# Side-chain changes at the interface of a minibinder for a DUF5615 protein

The target is a DUF5615 domain-containing protein from Phycisphaerae, possibly represented here by a single domain.

Target sequence: MKLMANENIPRLLVARLRERGHDVRWLREEMSGIGDPQVLDVARAEGRVLLTSDKDFGELAFRHGLPATCGIVLCRLGSRSQSEFAERVLPVLEADESRWIGHFSIIGPRRVRVVPLPGIKTDA

Starting 65-residue minibinder: SIMREIYYLMYQVAIKLEEKGENEEDEEKFDFLARRARSAAKSNASDEALEKLKEEIKKFLNQLQ

Predicted complex (target, then binder):
């Protein structure tokens, strides 16, 4: 799947996603310091699901109406080690790669919650 | 639109549930409301039905204080 990892996504998760053949663009490597609206715009323009731990992306998408039709995955895992973070997130992402497009999704320690984003292509 | 407001309320509920920690009754309520929102979108539910669903989600969100 095509992903954009925000700056604070653990290096181990990015590495494991790439090892499994996913196309991961990591902001820490390329676009350090750009603002959240710009991150979302780049992810949308490139057809990437945004992987982040910053809940402010939800406010941008839902309240401010920024187009995020490619999907946003918010990881809410607290202060887990990089290994524990990757062990939780990697299987969840891969179980159904099509699940994330057009949705704001929250990966908690034990649950995944999924909410449609505004402006889903087939909104009927 | 009313559906956009419903999605935003569901997002706020989802965030609050992650902040509060695990509660089986709250998780069942969230899943129930999420299924109703998906069904309402698919079936082109009436504005009256959508407003009722929106008020139920608001009530749930307020209870999660």
């Amino acid at each position: 799947m095509k992903l954009m990892a925000n700056e604070n996504i653990p290096r181990l998760l990015v590495a494991r996603l790439r090892e499994r053949g996913h196309d991961v663009r990591w902001l820490r490597e390329e676009m350090s310091g750009i603002g959240d609206p710009q991150v979302l715009d780049v992810a949308r323009a490139e057809g990437r699901v945004l992987l982040t731990s910053d809940k402010d992306f939800g406010e941008l998408a839902f309240r401010h109406g920024l187009p995020a039709t490619c999907g946003i995955v918010l990881c809410r895992l607290g202060s887990r080690s990089q290994s524990e973070f990757a062990e939780r997130v990697l299987p969840v992402l891969e179980a159904d790669e099509s699940r994330w497009i057009g949705h704001f999704s929250i990966i908690g320690p034990r649950r995944v919650r999924v909410v449609p984003l505004p402006g889903i292509k087939t909104d009927a | 639109s009313i559906m956009r407001e419903i999605y935003y309320l569901m997002y706020q509920v989802a965030i609050k549930l992650e902040e509060k920690g695990e509660n089986e009754e709250d998780e069942e309520k969230f899943d129930f409301l999420a299924r109703r929102a998906r069904s309402a979108a698919k079936s082109n539910a009436s504005d009256e039905a959508l407003e009722k669903l929106k008020e139920e989600i608001k009530k749930f969100l307020n209870q999660l204080q």

The site spans a helical stretch of the target (K55 to R63), strand residues including L74, F104, I106 and R113 to P116, and loops bearing R76, R110 and R111. The binder meets it with two helices and their connecting loop. All structures and outcomes below come from prediction, and none is a measurement. Each step alters the parent sequence, the best design up to that point, and is compared with it.

## 1. A14->W/E22->Q

With A14->W/E22->Q, computed binding goes down sharply. In the first helix, tryptophan extends alanine's contact with target R113 across F104 to I106 and V115, but binder R4 and Y7 lose contacts, suggesting that its bulk displaces the helix. Glutamine also removes a negative charge from the binder's loop, beside target R110 and R111.

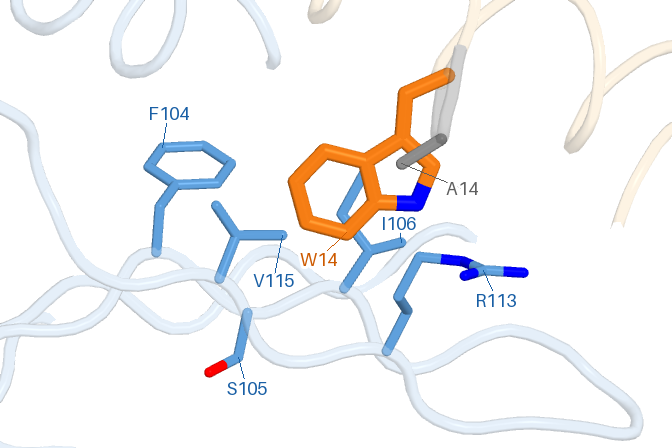
A14->W near target F104, I106, R113 and V115, with the old side chain gray, the new one orange and target residues blue. Here and below, any dashes link polar atoms that lie close in one sampled model; the description keeps to bonds found in a majority of the models.

## 2. I15->M/E22->D

I15->M/E22->D gives a better predicted binder and becomes the parent sequence. Methionine, in the first helix, keeps isoleucine's contacts with target K55 and I106 and also reaches L74. Aspartate forms salt bridges with target R110 and R111, where glutamate only rested against R110. Either gain could offset the polar contacts lost by binder R4, Y11 and E19.

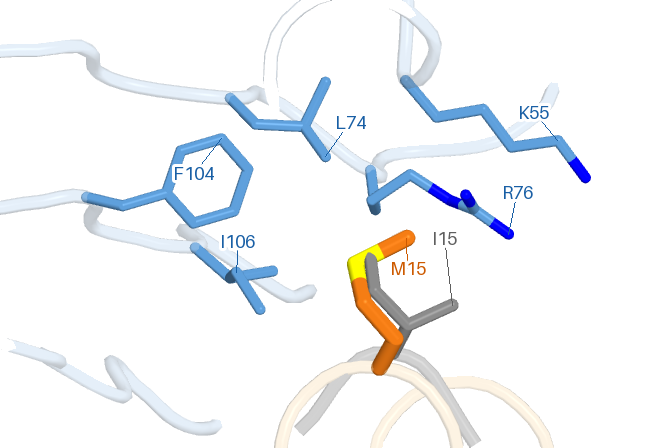
I15->M among target K55, L74, F104 and I106.

## 3. Y7->F/Y11->P

Computed binding falls steeply with Y7->F/Y11->P. Phenylalanine extends the contact with target P116 to L117 and P118. Proline, however, gives up Y11's hydrogen bonds to target E59 and its packing against G58. Since proline also disrupts helices, it is the likelier cause.

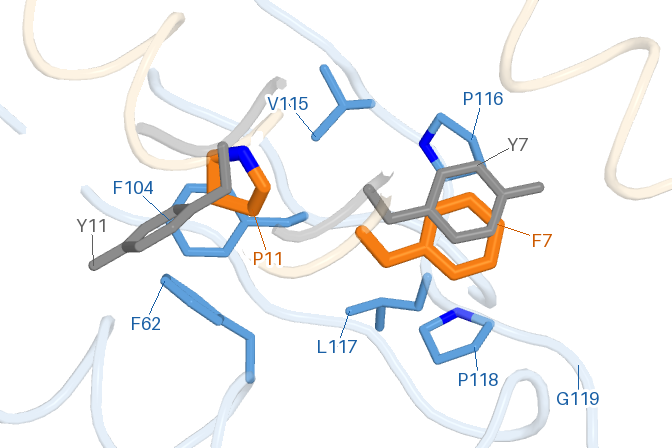
Y7->F/Y11->P beside target F62, F104 and V115 to P118.

## 4. Y7->L/L17->Q

Y7->L/L17->Q leaves computed binding about level, and the parent sequence stays. Leucine retains tyrosine's contact with target P116 and adds F62, while glutamine lies against target R113 as L17 did. Position 7 apparently does not require an aromatic ring.

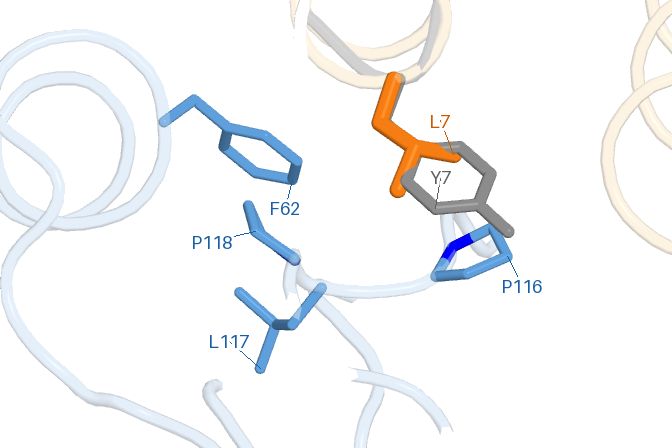
Y7->L near target F62 and P116.

## 5. E18->K/D22->N

E18->K/D22->N makes a much poorer predicted binder. Lysine loses glutamate's salt bridge to target R113 and contact with I106, remaining against the positively charged R76. Asparagine resembles aspartate in shape but is neutral, and the bridges to target R110 and R111 disappear. Both changes probably weaken the charge match with this arginine-rich surface.

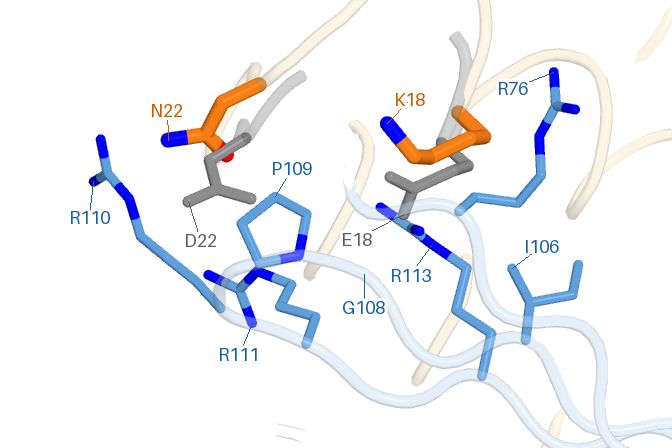
E18->K/D22->N facing target R76, R110, R111 and R113.

## 6. Y8->D/M15->Q

After Y8->D/M15->Q, computed binding is far lower. Y8 hydrogen-bonds to target E59 and packs against F62 and R63, while M15 lies against target K55, L74 and I106. Neither replacement holds a stable contact. Aspartate may be repelled by E59, and glutamine's amide seems ill suited to a largely hydrophobic patch.

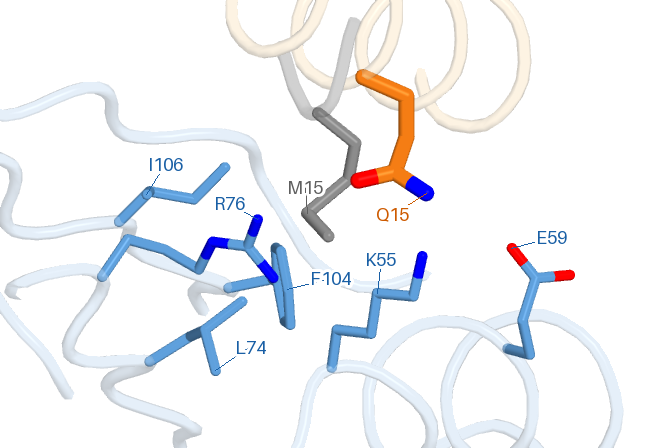
M15->Q near target K55, L74 and I106.

## 7. L17->Y/E24->D

L17->Y/E24->D yields a considerably poorer predicted binder. Tyrosine meets target R113 as leucine did, and position 24, in the second helix, only grazes target R111 with either acid. Binder E18 loses its salt bridge to R113, perhaps through crowding by the ring, but the contacts do not fully explain so large a fall.

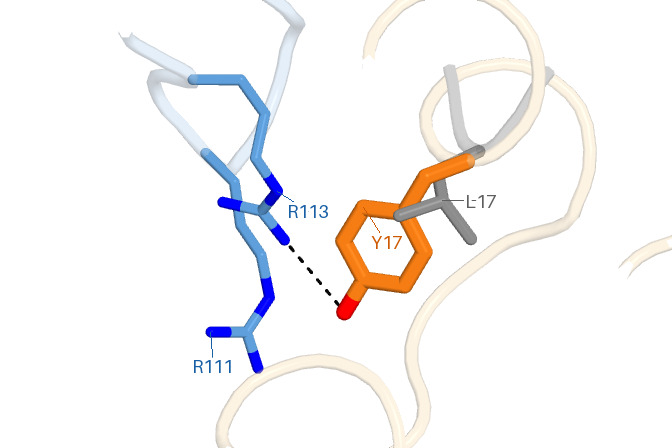
L17->Y beside target R111 and R113.

## 8. D22->E/F30->I

Computed binding goes up with D22->E/F30->I, and both changes are carried forward. Glutamate keeps the salt bridge to target R110 but only packs against R111. In the second helix, isoleucine trades phenylalanine's contact with target R113 for V115, a natural aliphatic partner. Binder Y7 also gains target L117 and P118, and M15 gains F104, so the benefit may lie in the overall fit.

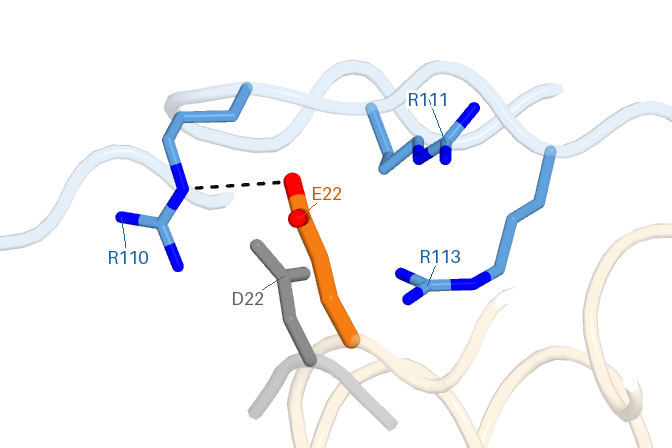
D22->E near target R110, R111 and R113.

## 9. M15->Q/E27->Q

M15->Q/E27->Q lowers computed binding substantially. Q15 hardly reaches the target, losing methionine's packing against K55, L74 and F104. In the second helix, Q27 turns a salt bridge with target R113 into a hydrogen bond, and binder E24 loses its bridge to R111. Hydrophobic packing and charge pairing both appear to suffer.

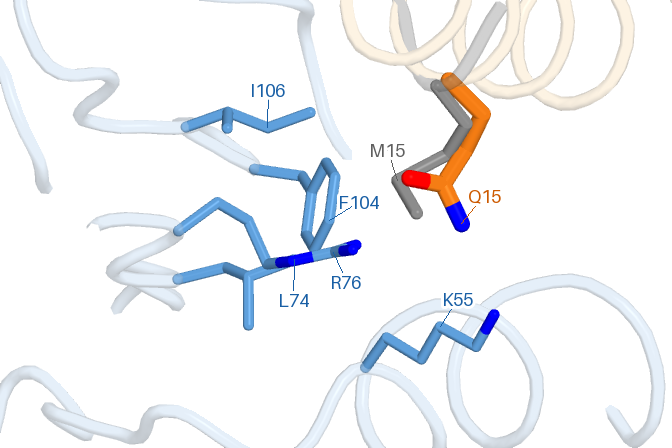
M15->Q beside target K55, L74 and F104.

## 10. L17->I/E22->R

The L17->I/E22->R variant is a far poorer predicted binder. Isoleucine largely loses leucine's contact with target R113. Arginine replaces a salt bridge with a positive charge close to target R110 and R111, making repulsion a plausible cause. Binder E24, I30 and R38 lose contacts as well.

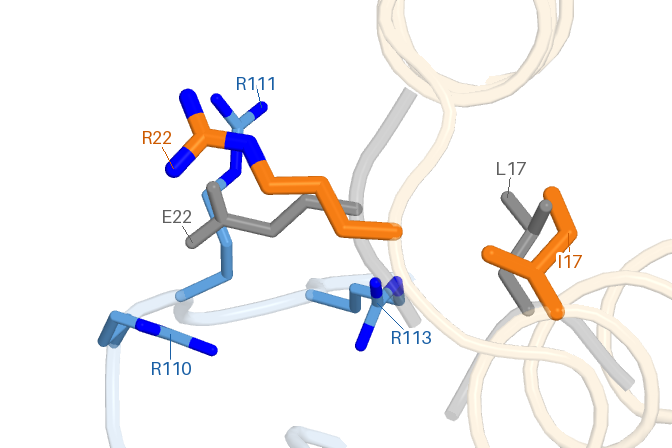
L17->I/E22->R near target R110, R111 and R113.

## 11. M15->I/E27->D

Computed binding goes down with M15->I/E27->D. Isoleucine keeps methionine's contact with target F104 but loses K55 and L74. Aspartate retains the salt bridge to target R113 and adds one to R111, although binder E24 loses its own. New polar contacts from binder E19, G21 and E22 apparently fail to make up for the reduced packing.

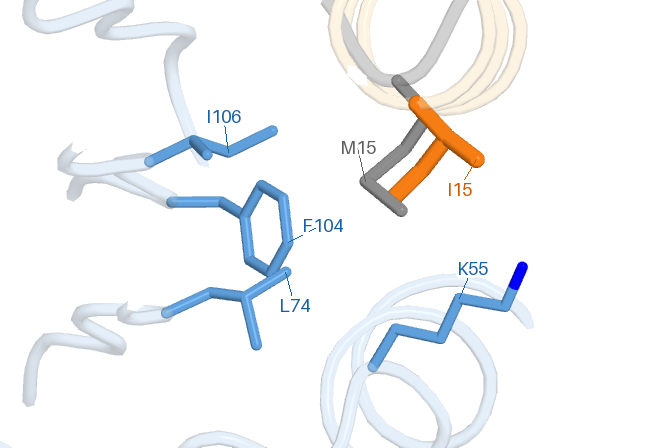
M15->I among target K55, L74, F104 and I106.

## 12. M15->I/K29->R

M15->I/K29->R is a poorer predicted binder. Position 29, in the second helix, has no stable target contact with either residue, which points to position 15. Isoleucine there meets only target I106, in place of K55, L74 and F104. The shorter, branched side chain seems unable to span this patch as methionine does.

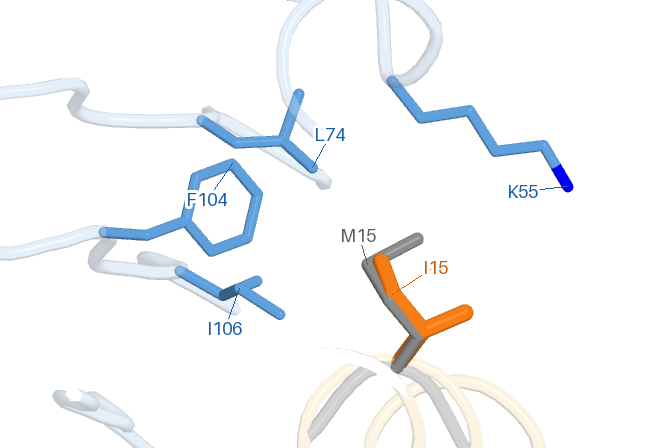
M15->I with target K55, L74, F104 and I106 around it.

## 13. I30->Q/A34->G

With I30->Q/A34->G, computed binding declines. Glutamine exchanges isoleucine's packing on target V115 for a hydrogen bond to R113. Glycine removes alanine's marginal contact with target V114 and P116 and may loosen the second helix. Binder M10 also loses target V115, and Y7 loses L117 and P118, suggesting a weaker hold along this edge.

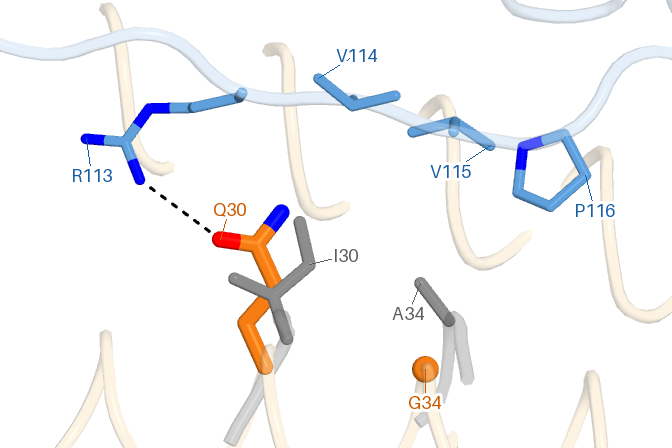
I30->Q/A34->G beside target R113 to P116.

## 14. E18->S/E22->D

E18->S/E22->D raises computed binding and becomes the parent sequence. Serine keeps the contact with target I106 and hydrogen-bonds to R76, against which glutamate only packed. Binder E19 now forms a salt bridge with R76, perhaps because serine leaves room. Aspartate bridges target R111 as well as R110, so either change could contribute.

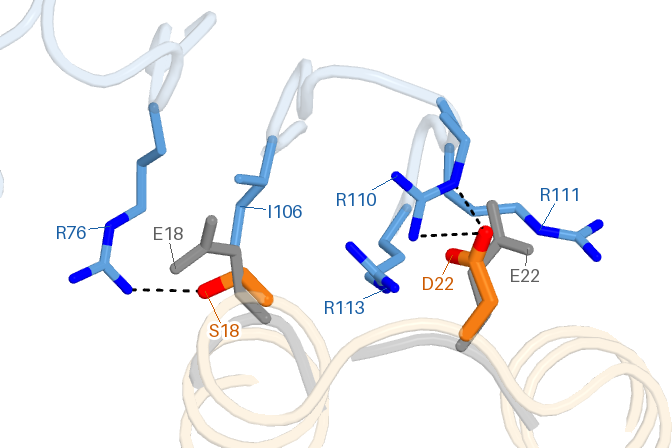
E18->S/E22->D among target R76, I106, R110 and R111.

## 15. M15->L/D22->Q

M15->L/D22->Q produces a much poorer predicted binder. Leucine retains target K55 but loses L74, F104 and I106, suggesting that hydrophobicity is insufficient without methionine's reach. Glutamine forfeits aspartate's salt bridges to target R110 and R111 and scarcely meets them.

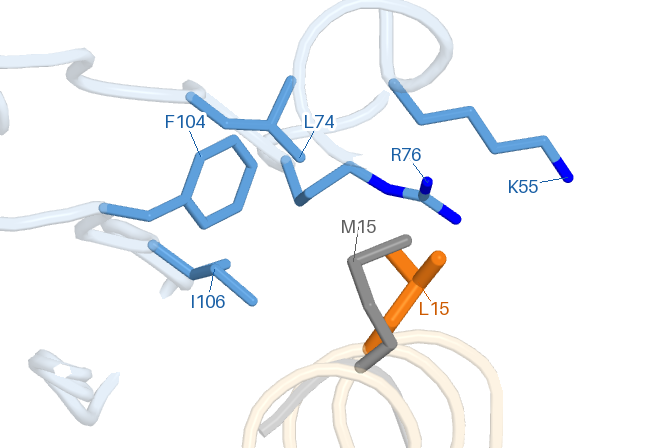
M15->L near target K55, L74, F104 and I106.

## 16. Y11->K/R38->F

Computed binding drops heavily with Y11->K/R38->F. Lysine forms a salt bridge with target E59 and still meets F62 and F104, but loses tyrosine's G58 contact and hydrogen bond to the E59 backbone. In the second helix, phenylalanine loses arginine's packing against target H103 and P116. The new charge pair seems a poor exchange for these contacts.

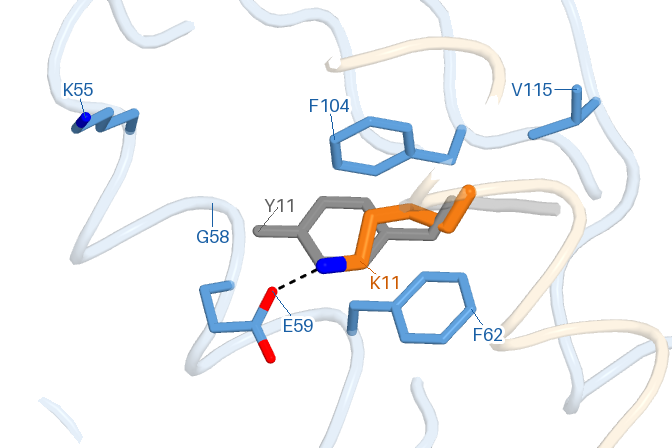
Y11->K among target G58, E59, F62 and F104.

## 17. Y11->H/A14->L

Y11->H/A14->L is a far poorer predicted binder. Histidine packs against target G58, F62 and F104 but lacks tyrosine's hydrogen bonds to E59. Leucine presses against target R113 to V115, a strand that alanine only brushes, while binder I30 and R38 lose contacts. As in step 1, bulk at position 14 may displace other residues.

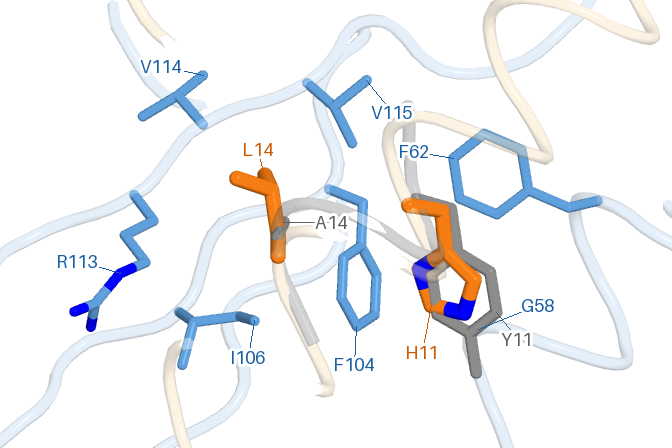
Y11->H/A14->L near target G58, F62, F104 and R113 to V115.

## 18. S18->E/A34->G

S18->E/A34->G sends computed binding well down. Glutamate gains a salt bridge to target R113, but serine's hydrogen bond and binder E19's bridge to R76 both vanish. Glycine again loses alanine's light contact with the target strand, and binder R38 loses target H103. The effects of the two changes cannot be separated.

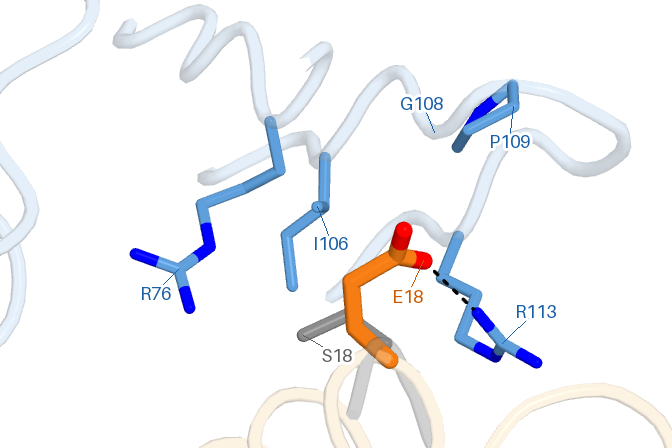
S18->E beside target R76, I106 and R113.

## What the target favors

The best design comes from step 14 and differs from the start by I15->M/E18->S/E22->D/F30->I. It is a far better predicted binder than the starting sequence, and its interface is modelled with confidence.

Final sequence: SIMREIYYLMYQVAMKLSEKGDNEEDEEKIDFLARRARSAAKSNASDEALEKLKEEIKKFLNQLQ

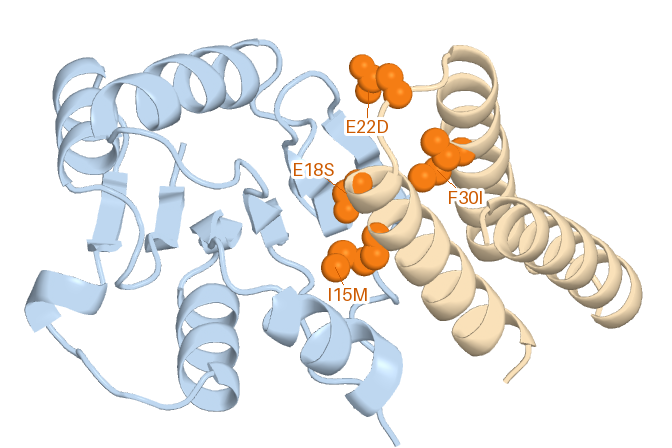
The final complex, with the target pale blue, the binder pale orange and side chains that differ from the start as orange spheres.

Because changes come in pairs, preferences at single positions are inferences. In the first helix, the predictions favor tyrosines at 8 and 11, which combine packing on target F62 with hydrogen bonds to E59, and a long, flexible methionine at 15 across target K55, L74, F104 and I106. Position 7 accepts tyrosine or leucine near target P116. Binder M10 and I30 supply hydrophobic contact with target V115, and R38 lies against H103 and P116.

Around the target's arginines, the predictions favor aspartate or glutamate at binder position 22 for R110 and R111, supported by E24 at R111 and E27 at R113. A small, polar S18 shares target R76 with binder E19. The predictions disfavor neutral or positive residues at 22, lysine at 18, bulk at 14, tyrosine at 17, polar or branched residues at 15, replacement of Y11, and glycine at 34.